# Side-chain swaps in a nanobody against a putative ATP-dependent zinc protease domain-containing protein

Target sequence: MEERLVIGLVEKVLLENGKEYYAKVDTGADSSSIDKNLVDKLGEKEIISHKMIRSALGRHRRAAILLEIEFKGKKFLEKFTISDRSNLKFKILVGKDILQKEKFLIDPCIERKI

Starting nanobody: QVQLQESGGGLVQAGGSLRLSCAASGTTEPILLMGWYRQAPGKEREFVAAITDRGNTFYADSVKGRFTISRDNAKNTVYLQMNSLKPEDTAVYYCAVRLRSLRTFSRERYWGQGTQVTVSS

In silico complex, binder last:
Amino acid sequence: MEERLVIGLVEKVLLENGKEYYAKVDTGADSSSIDKNLVDKLGEKEIISHKMIRSALGRHRRAAILLEIEFKGKKFLEKFTISDRSNLKFKILVGKDILQKEKFLIDPCIERKI
Amino acid sequence: QVQLQESGGGLVQAGGSLRLSCAASGTTEPILLMGWYRQAPGKEREFVAAITDRGNTFYADSVKGRFTISRDNAKNTVYLQMNSLKPEDTAVYYCAVRLRSLRTFSRERYWGQGTQVTVSS
């Protein structure tokens, strides 16, 4: 029987460079994203799509990558849109695409560490 | 060492179909990701499609609805069914795989030699 993983609103994830980052979990975001400067610190990067993304700054064409992340003792291969999050608190955002694909359960009572 | 054998390329008229295959051998490790990239003359290599060992698929926007990726885990083989081909699909198509590492992140990628696909108008 496959159990659905319970996650909080902020999760600590391990990336390919061996470093931990905090990811914001956002049920209001259609897609997941990662900061451009953080991607530059990782090894090989595979551009798998370009999407037109509407934001407060207008319409943008953005690349997406497949990135393996680890959290709660499990590894996940996930798609992230690359965006400029340099001035944001969270460099990684987990949106509905990952939440629905992995069927995570969200418990907002789980401790937020930032 | 991982070896990739591609097949199925060739010359086809616009609107036609081709099916690419790529068999991976030389590893006892599970294969996390199998996929296809392509490179046209004078252009950068671009992603086409990929499929995970769990069956999740990813497609470039330019091929969605026309190309279908599948894999046979028992044979370590990935397939790309290419329908409704356009001259813009002309390129060398490269098979690529990433092995799954249970202890570390899966960073090693292996590439095939490529197979030419030519779509005439």
């Amino acid at each position: 029987m496959e159990e659905r993983l319970v996650i909080g609103l902020v999760e600590k994830v391990l990336l390919e460079n061996g470093k931990e980052y905090y990811a914001k979990v956002d049920t209001g975001a259609d897609s997941s994203s990662i900061d451009k400067n953080l991607v530059d610190k990782l090894g090989e990067k595979e551009i798998i799509s370009h999407k037109m993304i509407r934001s407060a700054l207008g319409r943008h064409r953005r690349a997406a990558i497949l990135l393996e992340i680890e959290f709660k003792g499990k590894k996940f291969l996930e798609k992230f849109t690359i965006s400029d999050r340099s001035n944001l608190k969270f460099k990684i955002l987990v949106g509905k695409d990952i939440l629905q694909k992995e069927k995570f359960l969200i418990d907002p009572c789980i401790e937020r560490k930032i | 060492q991982v070896q990739l054998q591609e097949s199925g390329g060739g010359l086809v008229q616009a609107g036609g179909s081709l099916r690419l295959s790529c068999a991976a051998s030389g590893t006892t490790e599970p294969i996390l990701l199998m996929g296809w990239y392509r490179q046209a003359p004078g252009k950068e290599r671009e992603f086409v499609a990929a499929i995970t060992d769990r069956g999740n698929t990813f497609y470039a926007d330019s091929v969605k609805g026309r190309f279908t990726i599948s894999r046979d885990n028992a044979k370590n083989t990935v397939y790309l069914q290419m329908n409704s081909l356009k001259p813009e699909d002309t390129a060398v198509y490269y098979c690529a795989v990433r092995l799954r590492s249970l202890r570390t992140f899966s960073r090693e990628r292996y590439w095939g030699q490529g197979t030419q696909v030519t779509v005439s108008s």

The site spanned target strands carrying Leu14, Leu15, Ile48, Leu66, Glu68, Lys75 and Leu77, loops bearing Glu16, Glu44 and Glu46, and helical Lys101 and Glu102. Both chains were numbered sequentially, without an antibody scheme. All structures were predicted, and every effect reflects a computed interface score rather than a measurement.

## The hydrophobic patches and the acidic loop

The first step, p.Leu32Tyr in CDR1, was predicted to be damaging. The leucine had rested against target Leu77, where a larger, more polar ring may have fitted poorly. The variant could not be placed reliably.

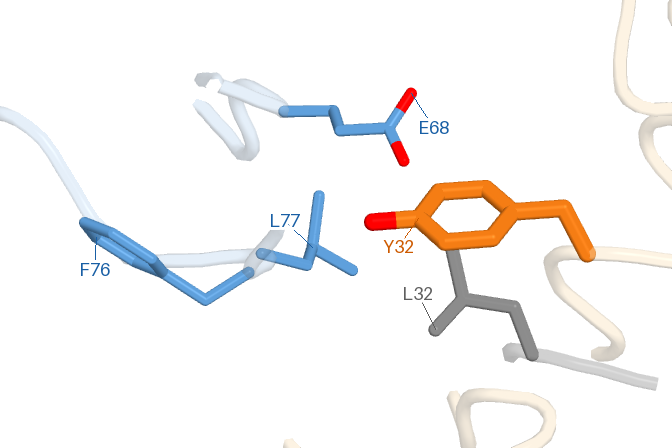
Swap p.Leu32Tyr near target Glu68, Phe76 and Leu77, with the old side chain gray, the new one orange and target residues blue. Here and below, any dashes link polar atoms that lie close in one sampled model; the text follows the consensus of the predictions, so the two can differ.

Combining p.Asn56Tyr in CDR2 with p.Arg109Glu in CDR3 scored far below the parent sequence. Asn56 had touched target Lys101, and Arg109 had formed salt bridges with target Glu44 and Glu46. Charge reversal beside two carboxylates was a plausible cause, although the swaps were not separated and the binding geometry was uncertain.

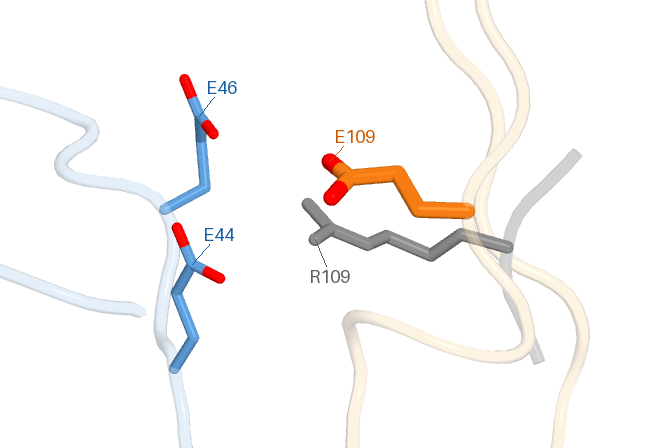
Swap p.Arg109Glu beside target Glu44 and Glu46.

The pair p.Leu33Lys and p.Phe105Tyr gave a much poorer predicted binder, with no dependable placement. Leu33 in CDR1 had contacted target Leu66, while Phe105 in CDR3 had lain across target Leu14 to Glu16 and Glu68 to Glu70. Either swap could have put a polar group into nonpolar packing.

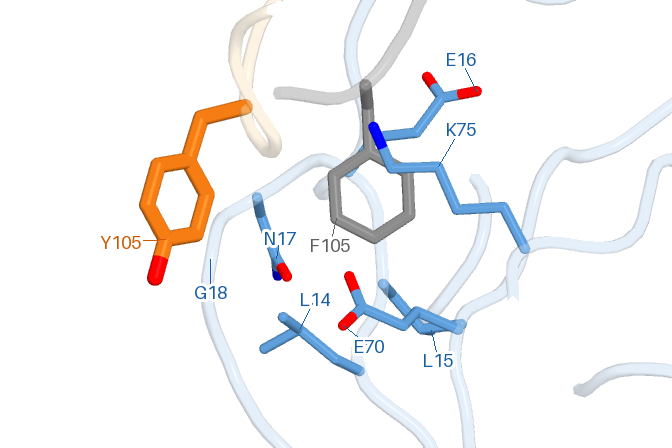
Swap p.Phe105Tyr overlaid on the parent pose, near target Leu14, Leu15 and Glu70.

On its own, p.Arg109Lys was predicted to be tolerated, though it was not retained. Lysine kept the salt bridge to target Glu46 but lost Glu44, suggesting that one charge pair sufficed. Binder Leu33 also left target Leu66, and binder Ser106 lost its side-chain hydrogen bond to target Glu68.

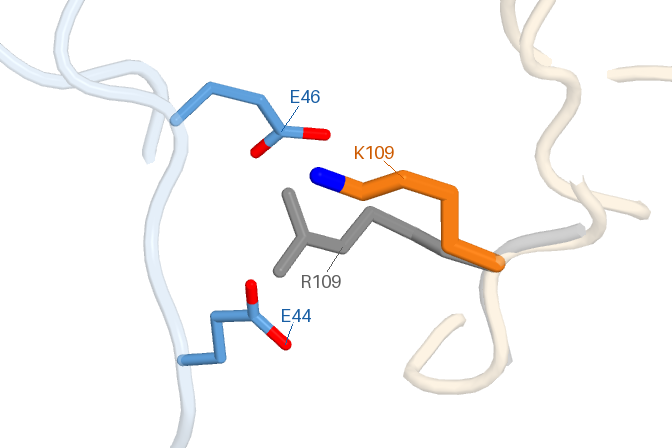
Swap p.Arg109Lys with target Glu44 and Glu46.

## CDR3 along the target strands, and neighboring loops

Together, p.Asn56Leu and p.Ser101Thr were inferior by the score. The swaps replaced the asparagine against target Lys101 and the CDR3 serine that hydrogen-bonded through the backbone to target Lys75. Without a trustworthy model of the complex, neither could be singled out.

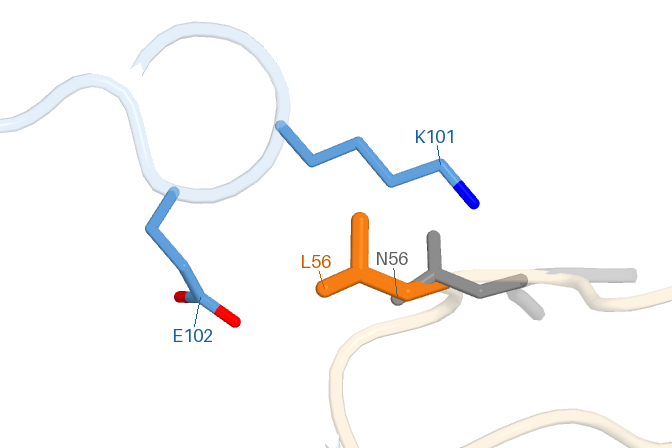
Swap p.Asn56Leu near target Lys101 and Glu102.

The CDR3 swap p.Ser106Asp was computed to be unfavorable. Serine had made both backbone and side-chain hydrogen bonds with target Glu68. The variant's placement was unresolved, but repulsion between carboxylates seemed likelier than a missing side-chain bond, which the lysine variant had lost without penalty.

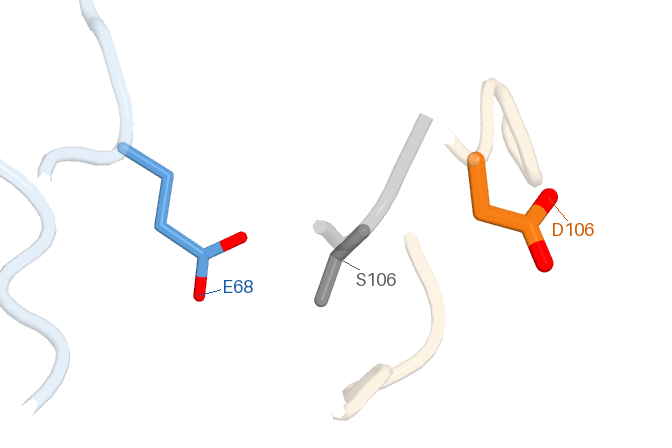
Swap p.Ser106Asp overlaid on the parent pose beside target Glu68.

With p.Ser101Gly, the score was essentially unchanged and the parent sequence stayed. Glycine made no persistent target contact, and the side-chain bond from binder Ser106 to target Glu68 disappeared again. The serine at binder position 101 therefore appeared dispensable.

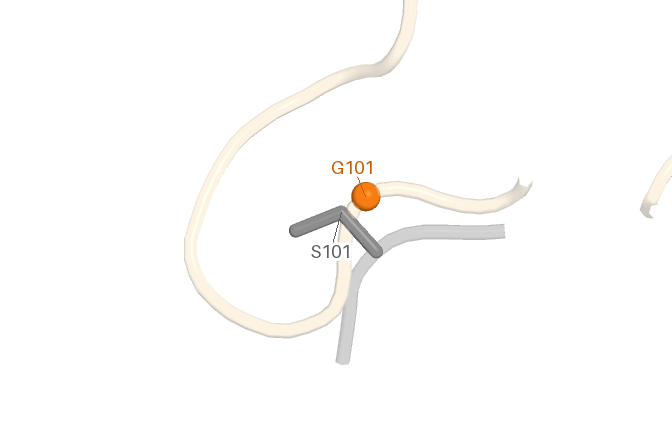
Swap p.Ser101Gly, with no target residue near enough to draw.

Pairing p.Ser101Thr with p.Phe105Tyr was predicted to be damaging. These positions had supplied a backbone bond to target Lys75 and the broad ring contact around target Leu14 and Leu15. Both swaps had already appeared in lower-scoring pairs, and an uncertain structure left their contributions unresolved.

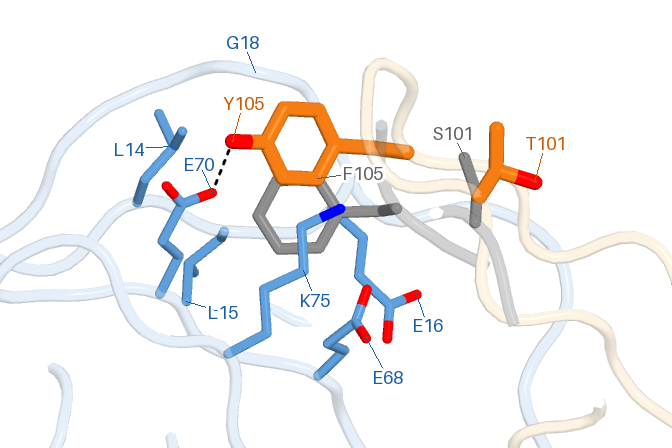
Swaps p.Ser101Thr and p.Phe105Tyr, with target Leu14, Leu15, Glu68 and Lys75.

The double swap p.Leu33Tyr and p.Ser101Tyr scored about level with the parent sequence and was not kept. Tyr33 exchanged target Leu66 for packing on Leu77 and a hydrogen bond to Glu46. Tyr101 preserved the backbone bond to target Lys75, which binder Phe105 now also touched. These gains may have offset the loss of both bonds from binder Ser106 to target Glu68 and of Arg109 packing on target Glu44.

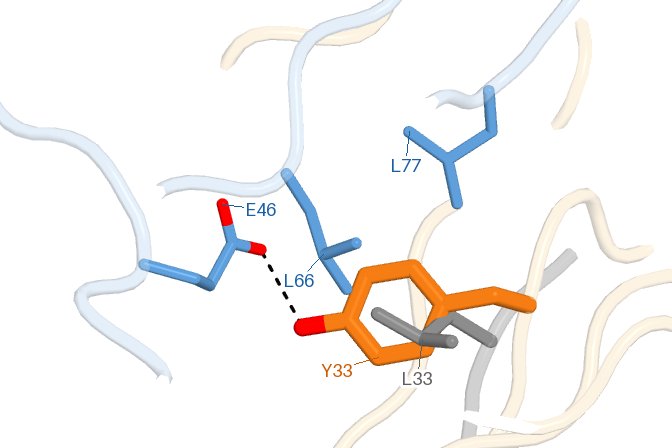
Swap p.Leu33Tyr among target Glu46, Leu66 and Leu77.

Next, p.Thr104Leu in CDR3 scored below the parent sequence. Threonine had made a backbone hydrogen bond with target Lys75, which leucine only grazed. Binder Tyr37 and Trp111 reached target Glu46, but binder Arg98 lost its salt bridge there and approached the like-charged target Lys45. Threonine may have helped hold the loop in register.

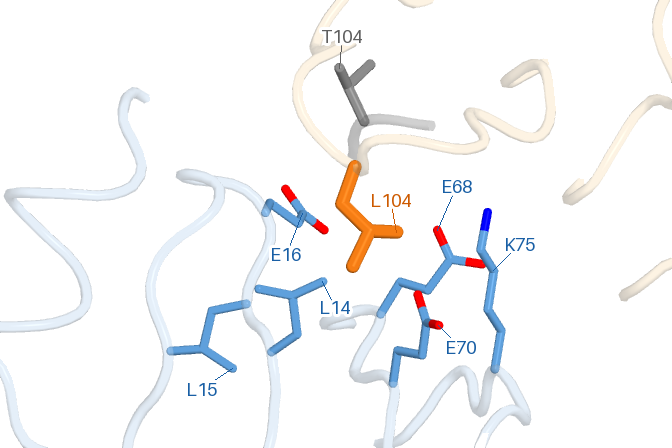
Swap p.Thr104Leu near target Glu68, Glu70 and Lys75, with the parent overlaid on the new pose.

A poorer predicted binder resulted from p.Tyr59Trp with p.Ser106Asp, and its orientation was unclear. Tyr59 in CDR2 had only brushed target Ile48. The aspartate, replacing the serine bonded to target Glu68, had been unfavorable alone and could account for the decline.

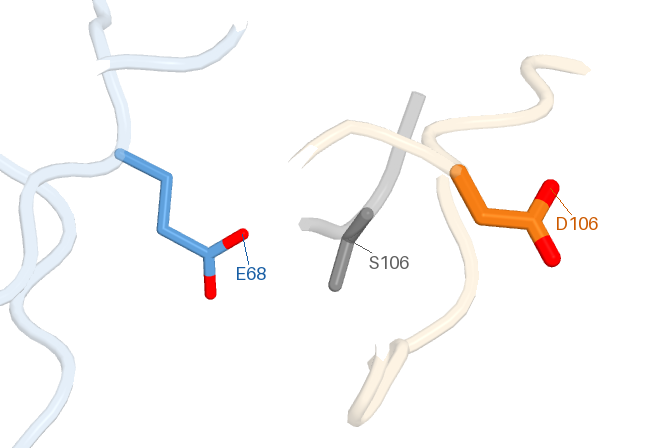
Swap p.Ser106Asp from this pair, overlaid on the parent pose at target Glu68.

## The helix and the patch around target Leu14

The combination of p.Asn56Trp and p.Ser101Phe was superior by the score and became the parent sequence. Trp56 lay against both Lys101 and Glu102 of the target helix, where asparagine had reached only Lys101. Phe101 kept the backbone bond to target Lys75, and binder Leu102 added another. Wider packing or firmer backbone pairing may have helped, but neither swap was tested alone.

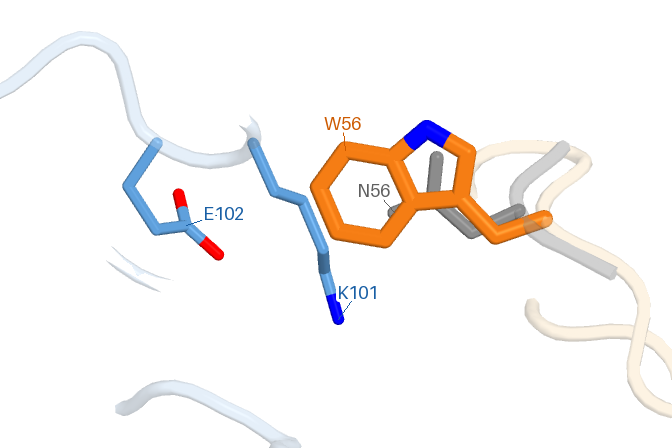
Swap p.Asn56Trp against target Lys101 and Glu102.

In that background, p.Phe105Trp was predicted to be advantageous and was carried forward. Tryptophan kept all the phenylalanine's contacts and extended to target Lys75, although binder Leu33 lost contact with target Leu77. The larger ring probably covered more of the target leucines and the aliphatic stems of nearby charged residues.

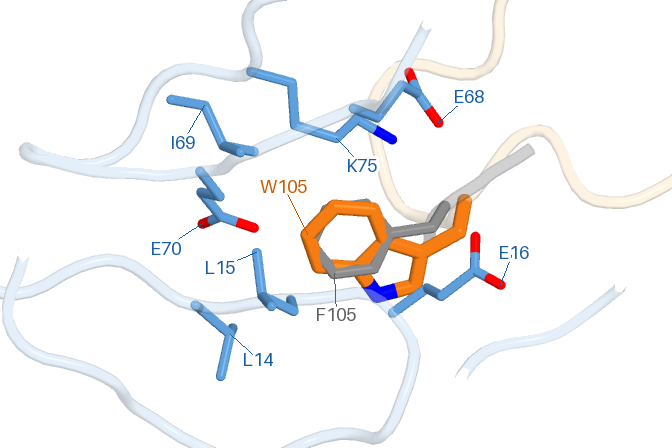
Swap p.Phe105Trp with target Leu14, Leu15, Glu70 and Lys75.

Introducing p.Phe58Leu with p.Trp105Tyr was computed to be strongly unfavorable and left no credible docking. Phe58 in CDR2 had packed against target Ile48, Leu66 and Lys79, and Trp105 had covered the patch around target Leu14. Both side chains shrank, so either contact could have suffered.

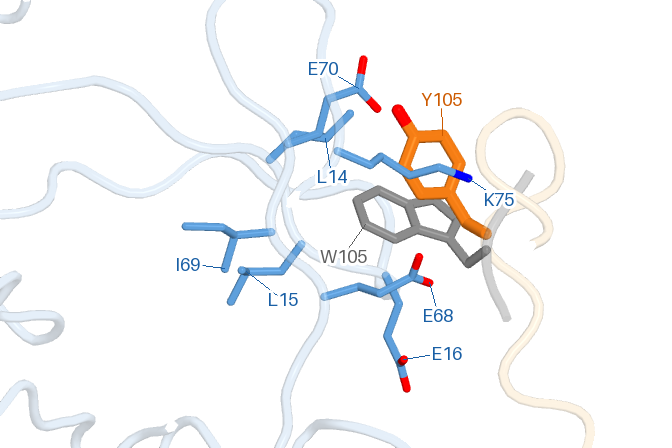
Swap p.Trp105Tyr overlaid on the parent pose, near target Leu14, Leu15 and Lys75.

The CDR2 swap p.Thr52Asp gave a better predicted binder and entered the parent sequence. Like threonine, aspartate only skimmed target Leu77, but it also came near target Lys101, as did binder Arg54. Its negative charge may have eased that positive pairing, though it formed no salt bridge with the target. Framework Asp61 gained packing on target His50 and a hydrogen bond to the Lys51 backbone, so the benefit may have been indirect.

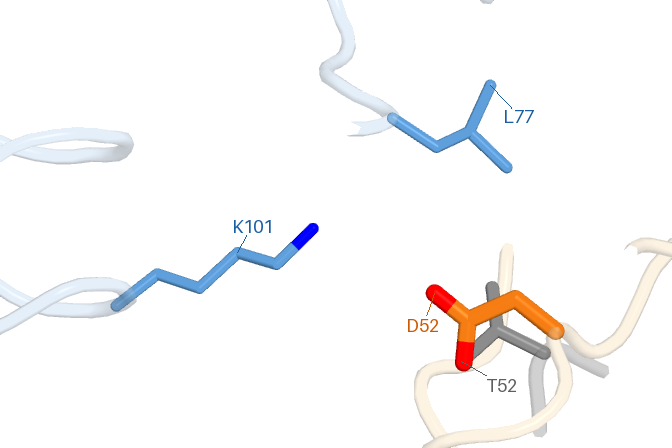
Swap p.Thr52Asp near target Leu77 and Lys101.

The swap p.Trp105Asn scored far below the parent sequence. The small polar side chain gave up the ring's broad packing and retained only a glancing contact with target Glu16. The nanobody shifted, forming a salt bridge from its Arg100 to target Glu68 but losing its Asp61 contacts. This isolated swap pointed to the ring as an anchor.

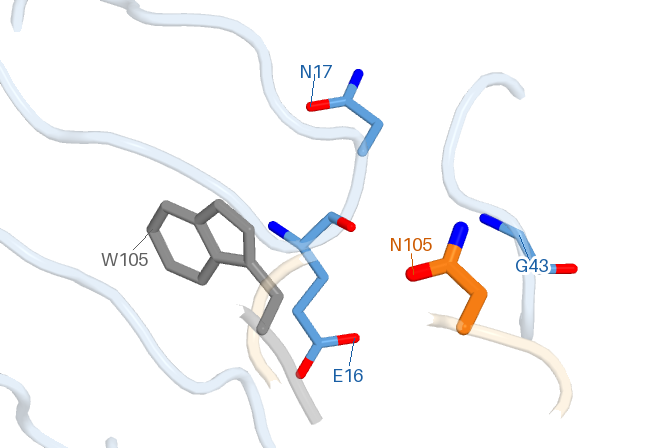
Swap p.Trp105Asn near target Glu16, Asn17 and Gly43, with the parent overlaid on the new pose.

## The interface as a whole

The best design carried p.Thr52Asp, p.Asn56Trp, p.Ser101Phe and p.Phe105Trp. It scored far above the starting nanobody, with a confidently predicted interface.

Final nanobody: QVQLQESGGGLVQAGGSLRLSCAASGTTEPILLMGWYRQAPGKEREFVAAIDDRGWTFYADSVKGRFTISRDNAKNTVYLQMNSLKPEDTAVYYCAVRLRFLRTWSRERYWGQGTQVTVSS

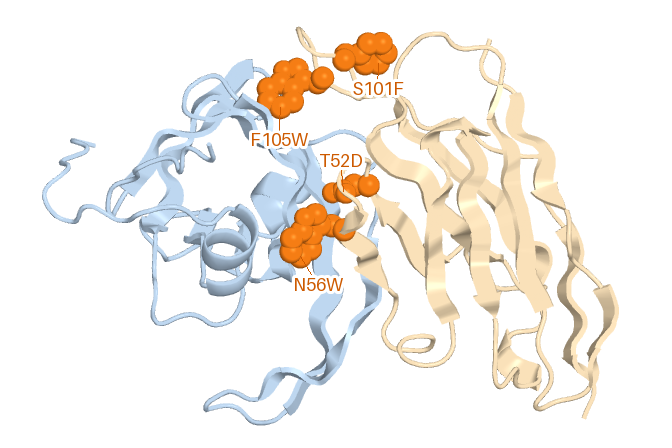
The final complex, with the target pale blue, the nanobody pale orange and the changed side chains as orange spheres.

The predictions favored a large aromatic side chain, preferably tryptophan, at binder position 105 over target Leu14 and Leu15. Binder Leu32, Leu33 and Phe58 supplied nonpolar packing around target Leu66 and Leu77, while binder Phe101, Thr104 and Ser106 made backbone bonds with target Lys75 and Glu68. Positive side chains at binder positions 98 and 109 matched the acidic loop around target Glu46. Near the target helix, the predictions favored Asp52 and, jointly with Phe101, Trp56.

They disfavored binder Tyr32, Leu104, Asn105 and an acidic residue at position 106 facing target Glu68. Binder Lys33, Leu56, Tyr56, Leu58, Trp59, Thr101, Tyr105 and Glu109 appeared only in unfavorable pairs, so the case for avoiding each was less certain.